Mutating an antibody against yeast Mdy2

The target is the ubiquitin-like protein Mdy2 from Saccharomyces cerevisiae: MAHHHHHHVDDDDKMDNAAVHLTLKKIQAPKFSIEHDFSPSDTILQIKQHLISEEKASHISEIKLLLKGKVLHDNLFLSDLKVTPANSTITVMIKPNP

The starting design is an antibody Fv: VH: EVQLQQSGAELVKPGASVKLSCKASGYTFTDHDMHWVKQRPGQGLEWIGLIDPKDDITYYNEKFKTRATLTVDKSSSTAYMQLSSLTSEDSAVYYCARGSGNEYYNYLDVWGTGTTVTVSS VL: QIVLTQSPALMAASPGEKVTITCSVSSSVSSSYLHWYQQKSETSPKPWIYGASNLESGVPIRFSGSGSGTSYSLTISSLEAEDAATYYCQQTLDLPPTFGGGTKLEIK

Computed backbone of the complex, before any changes:
């Protein structure tokens, strides 16, 4: 039986509701650090859209996101990130506007 | 008084590695990112990279990315730079420098004493 | 990456003269992201002017900074002997932050 003596841990519908808590940190001036909860089914593109909705950037094409020094491509699902509490900060690079 | 005290001069052979230290005092170490800058005579100042002590986020100049490693020890308020595969082109003075912490300007408002590295056979 | 070109690379001037050092930037930056450092022989650089025109604490008022876009300058209204140094501009708009090649100012 799949249900042992464990807690009744996340069946199908609870996996979709688990939040992915991220800190979005821009290290270029002007600097910012903002936090947001995303769905595991969101993609990197949704992070970029959130930054635009927060008026941190004007266009998706201006934004580059990194985790552990690696560029995160738009189609990558957040459930595929190896995010831990100690490593939940996404580095935000935004193309300079003169 | 804010100070960045750097480790003493290093004399090393080509192909070796060096680990330089930068001891910070007089401020909250995690409130400012730490930058590293190289200075060769006649070539001016060259930015190596930065580390934010709050969360260990680093960013490197592409020129140094494969050979430089920036770390911090928050318990001792000390930043480190390790540089590997040394050549004579690495002979320089290396500075640590504190970011101003101002989210808008973020210039280098305090510089360390500098460490001279000499790479010779 | 953004390239900063300083001019002149080397100059000499007499006490009391007005000195202007320029920093040309390969793409437009906001003045908030253009800074200057002073470095004397055998010492670490010191912050000098930040955000193009703001004097760091302790910098004499004979120094001023100006400029916008791709062209910036540092001016000394009346040169003092203690101003002999190398001056570097820096941009912090984009990563990597980059420095100009420096202007070495000597006293005649």
């Amino acid at each position: 039986m799949a249900h042992h003596h464990h807690h009744h841990v996340d069946d199908d519908d609870k996996m979709d509701n688990a939040a992915v808590h991220l800190t979005l940190k821009k290290i270029q001036a002007p600097k910012f650090s903002i936090e947001h909860d995303f769905s595991p089914s969101d993609t990197i593109l949704q992070i970029k859209q959130h930054l635009i909705s927060e008026e941190k950037a004007s266009h998706i094409s201006e934004i580059k996101l990194l985790l552990k020094g690696k560029v995160l491509h738009d189609n990558l699902f957040l459930s595929d990130l190896k995010v831990t509490p100690a490593n939940s900060t996404i580095t935000v690079m935004i193309k300079p506007n003169p | 008084e804010v100070q960045l005290q750097q480790s003493g001069a290093e004399l090393v052979k080509p192909g070796a590695s060096v680990k330089l230290s930068c001891k910070a005092s007089g401020y909250t170490f995690t409130d400012h990112d730490m930058h590293w800058v190289k200075q060769r005579p006649g070539q001016g100042l060259e930015w190596i990279g930065l580390i934010d002590p709050k969360d260990d986020i680093t960013y490197y100049n592409e020129k140094f990315k494969t050979r430089a490693t920036l770390t911090v020890d928050k318990s001792s308020s000390t930043a480190y730079m390790q540089l590997s595969s040394l050549t004579s082109e690495d002979s320089a003075v290396y500075y640590c420098a504190r970011g101003s912490g101002n989210e808008y300007y973020n210039y280098l408002d305090v510089w360390g004493t500098g460490t001279t590295v000499t790479v010779s056979s | 990456q953004i390239v900063l070109t300083q001019s002149p690379a080397l100059m000499a001037a007499s006490p009391g003269e007005k000195v202007t050092i320029t920093c040309s930037v390969s793409s437009s930056v906001s003045s908030s992201y253009l800074h200057w450092y002073q470095q004397k022989s055998e010492t670490s650089p010191k912050p000098w002017i930040y955000g193009a025109s703001n004097l760091e604490s302790g910098v004499p008022i004979r120094f001023s900074g100006s400029g916008s876009g791709t062209s910036y300058s540092l001016t000394i209204s009346s040169l003092e002997a203690e101003d002999a140094a190398t001056y570097y501009c820096q941009q912090t708009l984009d990563l990597p932050p980059t420095f100009g090649g420096g202007t070495k100012l000597e006293i005649k």

The site combines strands bearing Lys25, Thr89 and Met93 with loops bearing Ile27, Gln28, Ala29, Lys31, Pro96 and Pro98. Numbering runs sequentially along each chain, without an antibody scheme. All structures and effects on binding are computed from a model of the interface, not measured.

1. Heavy-chain Asp52 forms a salt bridge with target Lys25, and light-chain Ser28 grazes target Pro98. What do D52E and S28G do? The predicted effect is strongly negative, with no reliable pose. Glutamate keeps the charge but may overreach, while glycine may loosen its loop.

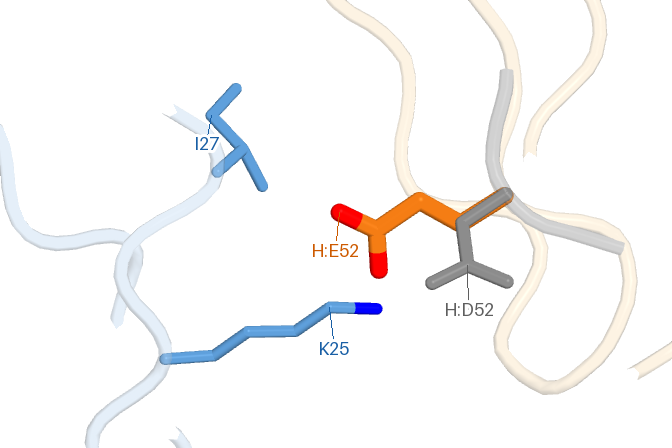
Heavy-chain D52E overlaid on the lead's pose near Lys25 and Ile27, with old side chain gray, new orange and target residues blue. Dashes in these pictures mark polar contacts in a single prediction; the text follows the consensus of the predictions, so the two can differ.

2. Heavy-chain Tyr59 and light-chain Leu95 both rest on target Ile27 and Met93, and Leu95 also meets Gln28. How do Y59D and L95Q fare? They are predicted to weaken binding greatly, leaving the placement uncertain. Polar groups probably cover this greasy patch poorly.

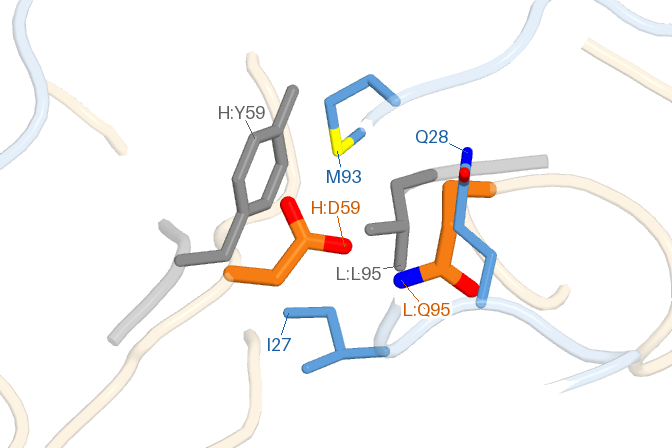
Light-chain L95Q and heavy-chain Y59D with target Ile27, Gln28 and Met93.

3. Light-chain Tyr33 lies against target Ala29, and light-chain Leu93 against target Pro96. What follows from Y33I and L93P? The pair badly underperforms in silico and finds no convincing pose. Isoleucine lacks the ring's flat face, and proline may distort CDR-L3.

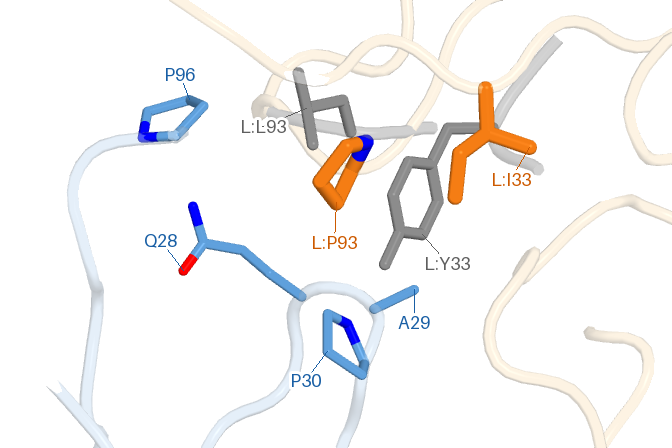
Light-chain L93P and Y33I overlaid on the lead's pose, with target Gln28, Ala29, Pro30 and Pro96.

4. What if heavy-chain D52E, at the bridge to target Lys25, accompanies light-chain L93Y, at the contact with target Pro96? The calculation disfavors this variant, and its pose is doubtful. Both side chains grow, so either might crowd the interface.

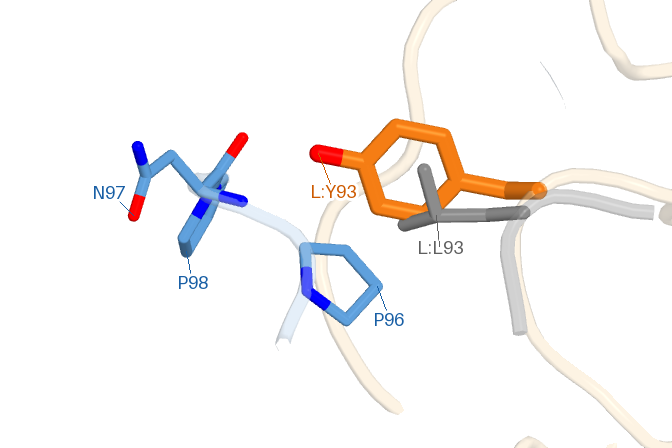
Light-chain L93Y with target Pro96, Asn97 and Pro98.

5. Heavy-chain Tyr59 covers target Ile27 and Met93, while light-chain Tyr33 covers target Ala29. How does the design respond to Y59V and Y33K? Predicted binding diminishes sharply, and no dependable pose emerges. Valine may be too short, and lysine brings charge to a nonpolar contact.

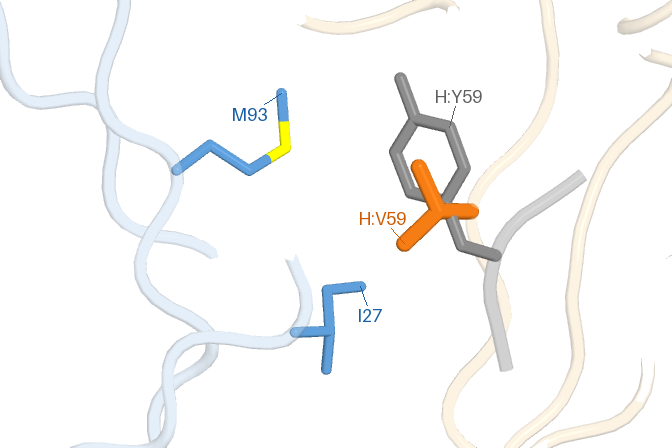
Heavy-chain Y59V with target Ile27 and Met93.

6. Heavy-chain Asn102 has no stable contact, and light-chain Ser28 only brushes target Pro98. What comes of N102D and S28L? The predicted effect is positive, and this variant becomes the current lead. Leu28 and light-chain Leu93 now both press on Pro98, while Asp102 just reaches target Lys31. Burying the proline ring and placing an acid near the lysine could each help.

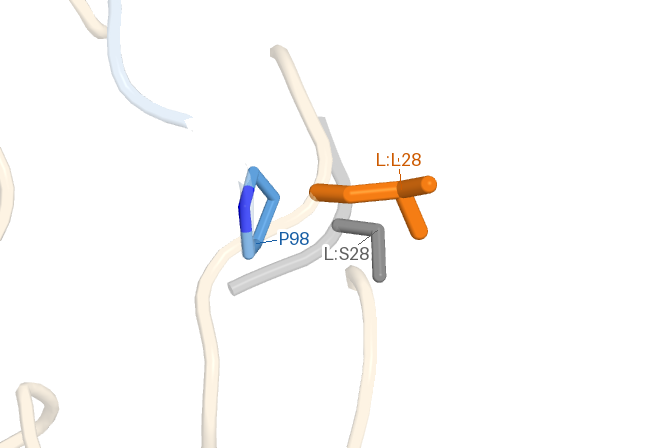
Light-chain S28L with target Pro98.

7. In the heavy chain, Asp52 pairs with target Lys25 and Asn106 hydrogen-bonds to target Lys31. What is the effect of D52I and N106S? Binding is predicted to weaken severely, with no trustworthy pose. Isoleucine cannot make a salt bridge, and serine may fall short of Lys31.

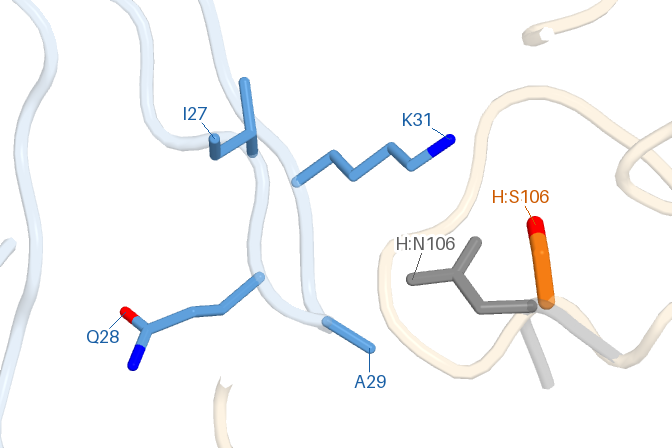
Heavy-chain N106S overlaid on the lead's pose, with target Ile27, Gln28, Ala29 and Lys31.

8. Heavy-chain Glu103 lies along target Lys31, their backbones hydrogen-bonded, and light-chain Leu28 sits on target Pro98. Where do E103V and L28S take the design? It falls far behind the current lead in silico, without a settled pose. Serine presumably uncovers the proline, and branched valine may disturb the backbone pairing.

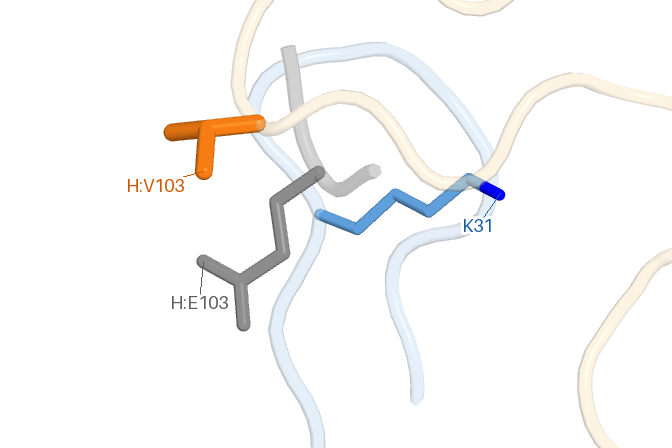
Heavy-chain E103V overlaid on the lead's pose, with target Lys31.

9. Heavy-chain Asn106 hydrogen-bonds to target Lys31, and light-chain Val29 skims target Pro98. How do N106Y and V29I compare? They are heavily disfavored by the calculation, which cannot place the antibody with confidence. Tyrosine may be too bulky beside Lys31, though isoleucine could also disturb its own loop.

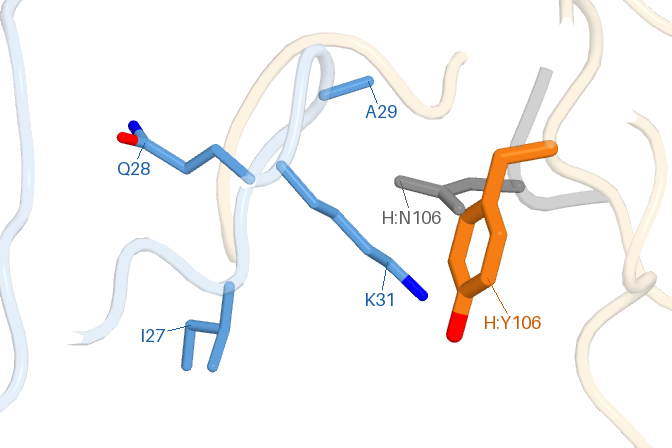
Heavy-chain N106Y overlaid on the lead's pose, with target Ile27, Gln28, Ala29 and Lys31.

10. Light-chain Leu93 touches target Pro96 and Pro98. What happens when L93M joins heavy-chain N106Y, at the hydrogen bond to target Lys31? The predicted effect is again very negative, and the pose unresolved. The recurring tyrosine is a suspect, although flexible methionine may also fit the prolines less snugly.

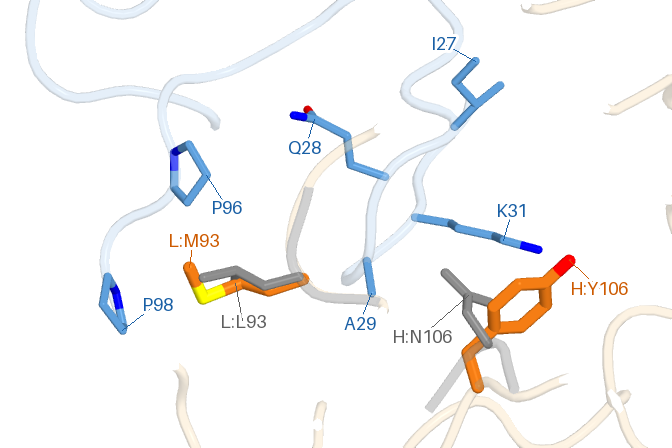
Heavy-chain N106Y and light-chain L93M overlaid on the lead's pose, with target Ile27, Gln28, Ala29, Lys31, Pro96 and Pro98.

11. Heavy-chain Tyr59 meets target Ile27 and Met93, and light-chain Leu93 meets both target prolines. What about Y59K with L93Y? These mutations are predicted to diminish binding greatly and give no credible pose. Lysine probably replaces the ring poorly, and tyrosine may not fit leucine's space.

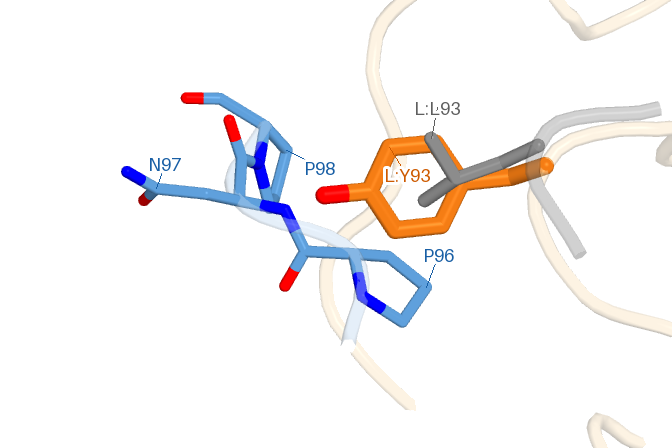
Light-chain L93Y with target Pro96, Asn97 and Pro98.

12. Heavy-chain Glu103 holds target Lys31 through backbone and packing contacts, while light-chain Leu95 touches target Ile27, Gln28 and Met93. What do E103R and L95F bring? The pair outperforms in silico and is carried forward. Arg103 keeps the backbone hydrogen bond but loses the packing, and Phe95 retains leucine's partners. The ring may fill the patch more fully, but the contacts alone do not explain the gain.

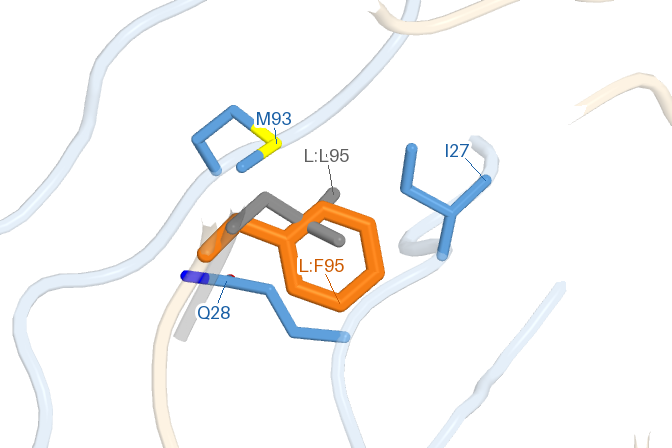
Light-chain L95F with target Ile27, Gln28 and Met93.

13. In the heavy chain, Asp55 forms a salt bridge with target Lys25, and Arg103 bonds to the backbone of target Lys31. How do D55Y and R103D turn out? They are predicted to boost binding, giving a new lead. Tyr55 spreads over target Thr23, Lys25, Ser33 and Thr89 and hydrogen-bonds to Ser33. Asp103 keeps the backbone bond and restores packing on Lys31, while heavy-chain Ile57 gains target Ile27. Neither Asp52 nor position 55 now bridges to Lys25, so broader coverage and an acid near Lys31 may outweigh those charge pairs.

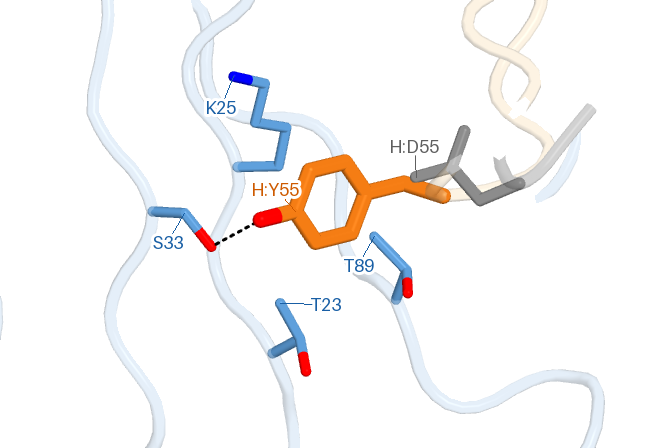
Heavy-chain D55Y with target Thr23, Lys25, Ser33 and Thr89.

14. Heavy-chain Asp52 now hardly reaches target Lys25, while heavy-chain Asp103 bonds to and rests against target Lys31. What results from D52I and D103R? Predicted binding drops steeply, with no firm pose. Arginine served in an earlier lead, so suspicion leans toward Ile52, though the faint contact of Asp52 does not explain such a loss.

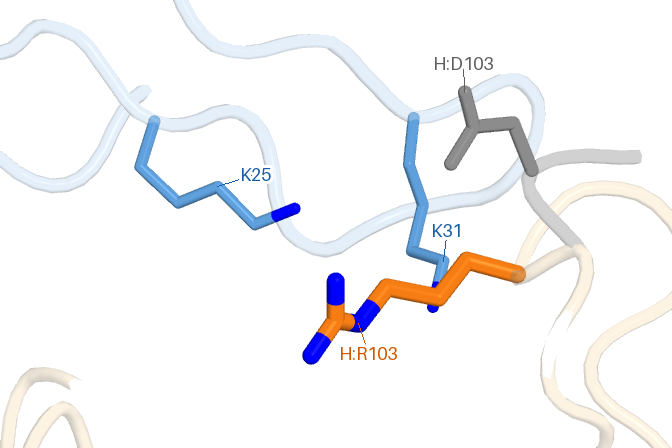
Heavy-chain D103R overlaid on the lead's pose, with target Lys25 and Lys31.

15. Heavy-chain Tyr59 lies over target Ile27 and Met93, and light-chain Leu93 over target Pro96 and Pro98. What do Y59S and L93F change? The variant underperforms by a wide margin in silico. The pose shifts: Ser59 loses Met93 and only grazes Ile27, while Phe93 adds target Asn97 to the prolines. That extra contact apparently cannot offset exposing the hydrophobic patch, or the larger ring itself displaces the antibody.

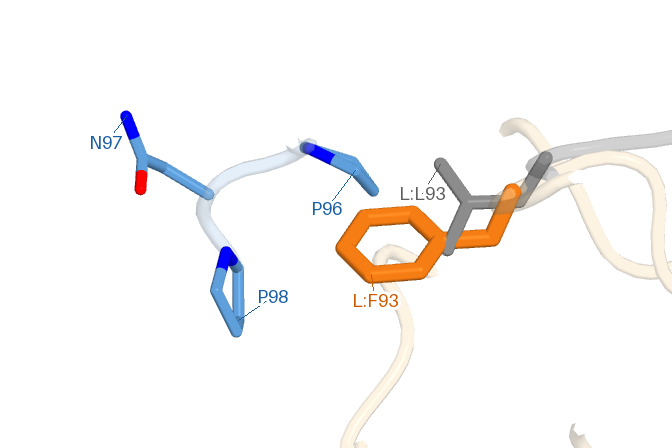
Light-chain L93F with target Pro96, Asn97 and Pro98.

16. Heavy-chain Tyr55 spans target Thr23, Lys25, Ser33 and Thr89, and light-chain Phe95 covers target Ile27, Gln28 and Met93. What happens on reverting both, with Y55D and F95L? The calculation strongly disfavors it. Heavy-chain Asp52 and Asp55 bridge to Lys25 again, light-chain Asp94 regains a hydrogen bond to Gln28, and Leu95 keeps the same partners. However, Tyr55's broad contact is gone, and heavy-chain Ile57 leaves Lys25 and Ile27. Aromatic packing seems worth more here than the recovered polar bonds.

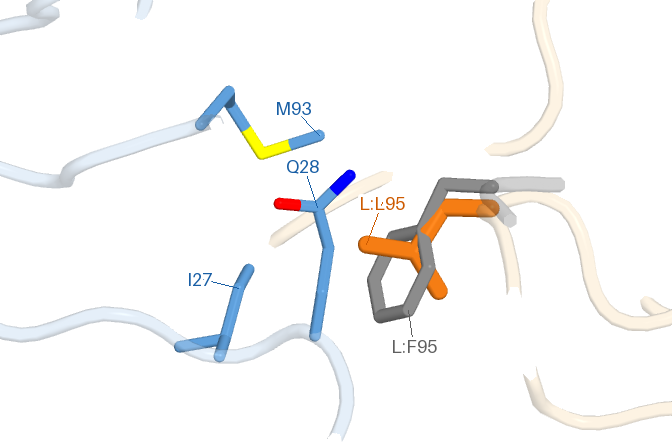
Light-chain F95L with target Ile27, Gln28 and Met93.

17. Heavy-chain Asp33 forms a salt bridge with target Lys31, and light-chain Asp94 leans on target Pro96. What is the effect of D33S and D94K? Binding is predicted to weaken markedly, and no clear pose remains. Removing one acid and reversing another probably suits this lysine-bearing site poorly.

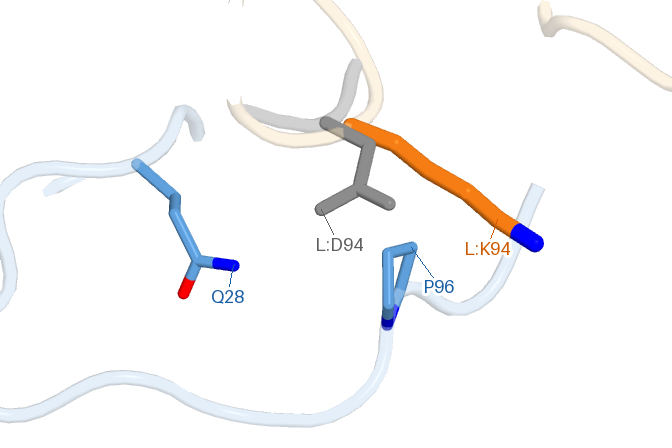
Light-chain D94K overlaid on the lead's pose, with target Gln28 and Pro96.

The best design overall comes from trial 13 and carries heavy-chain D55Y, N102D and E103D with light-chain S28L and L95F. It far outperforms the start in silico, with a moderately confident interface.

Its sequence is: VH: EVQLQQSGAELVKPGASVKLSCKASGYTFTDHDMHWVKQRPGQGLEWIGLIDPKYDITYYNEKFKTRATLTVDKSSSTAYMQLSSLTSEDSAVYYCARGSGDDYYNYLDVWGTGTTVTVSS VL: QIVLTQSPALMAASPGEKVTITCSVSSLVSSSYLHWYQQKSETSPKPWIYGASNLESGVPIRFSGSGSGTSYSLTISSLEAEDAATYYCQQTLDFPPTFGGGTKLEIK

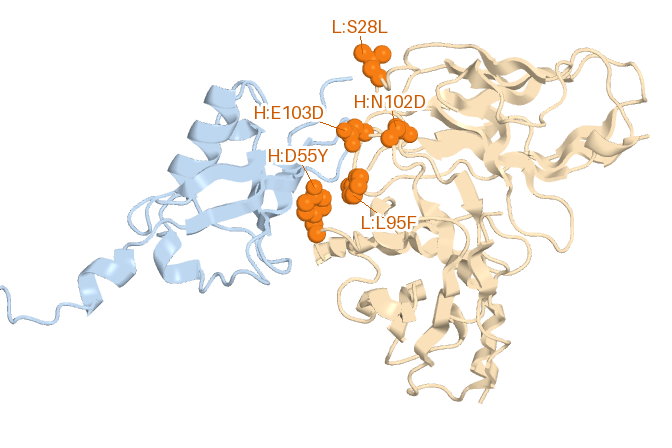
The final complex, with target pale blue, binder pale orange and side chains that differ from the start as orange spheres.

What does this target want? Mutations came in pairs, so individual roles are inferred. The predictions favor broad packing: heavy-chain Tyr55 and Ile57 on the strands around target Lys25, and heavy-chain Tyr59 and light-chain Phe95 over target Ile27 and Met93. They favor light-chain leucines at 28 and 93 against the target prolines, Asp94 beside Pro96, and Tyr33 on Ala29. Around target Lys31, they favor heavy-chain Asp33 for a salt bridge, a backbone hydrogen bond from position 103, compact Asn106 and nearby acids.

The predictions argue against small or charged residues at heavy-chain 59, replacing heavy-chain Asp52 or Asn106, substituting light-chain Leu93, and trading the aromatic contacts for salt bridges to Lys25.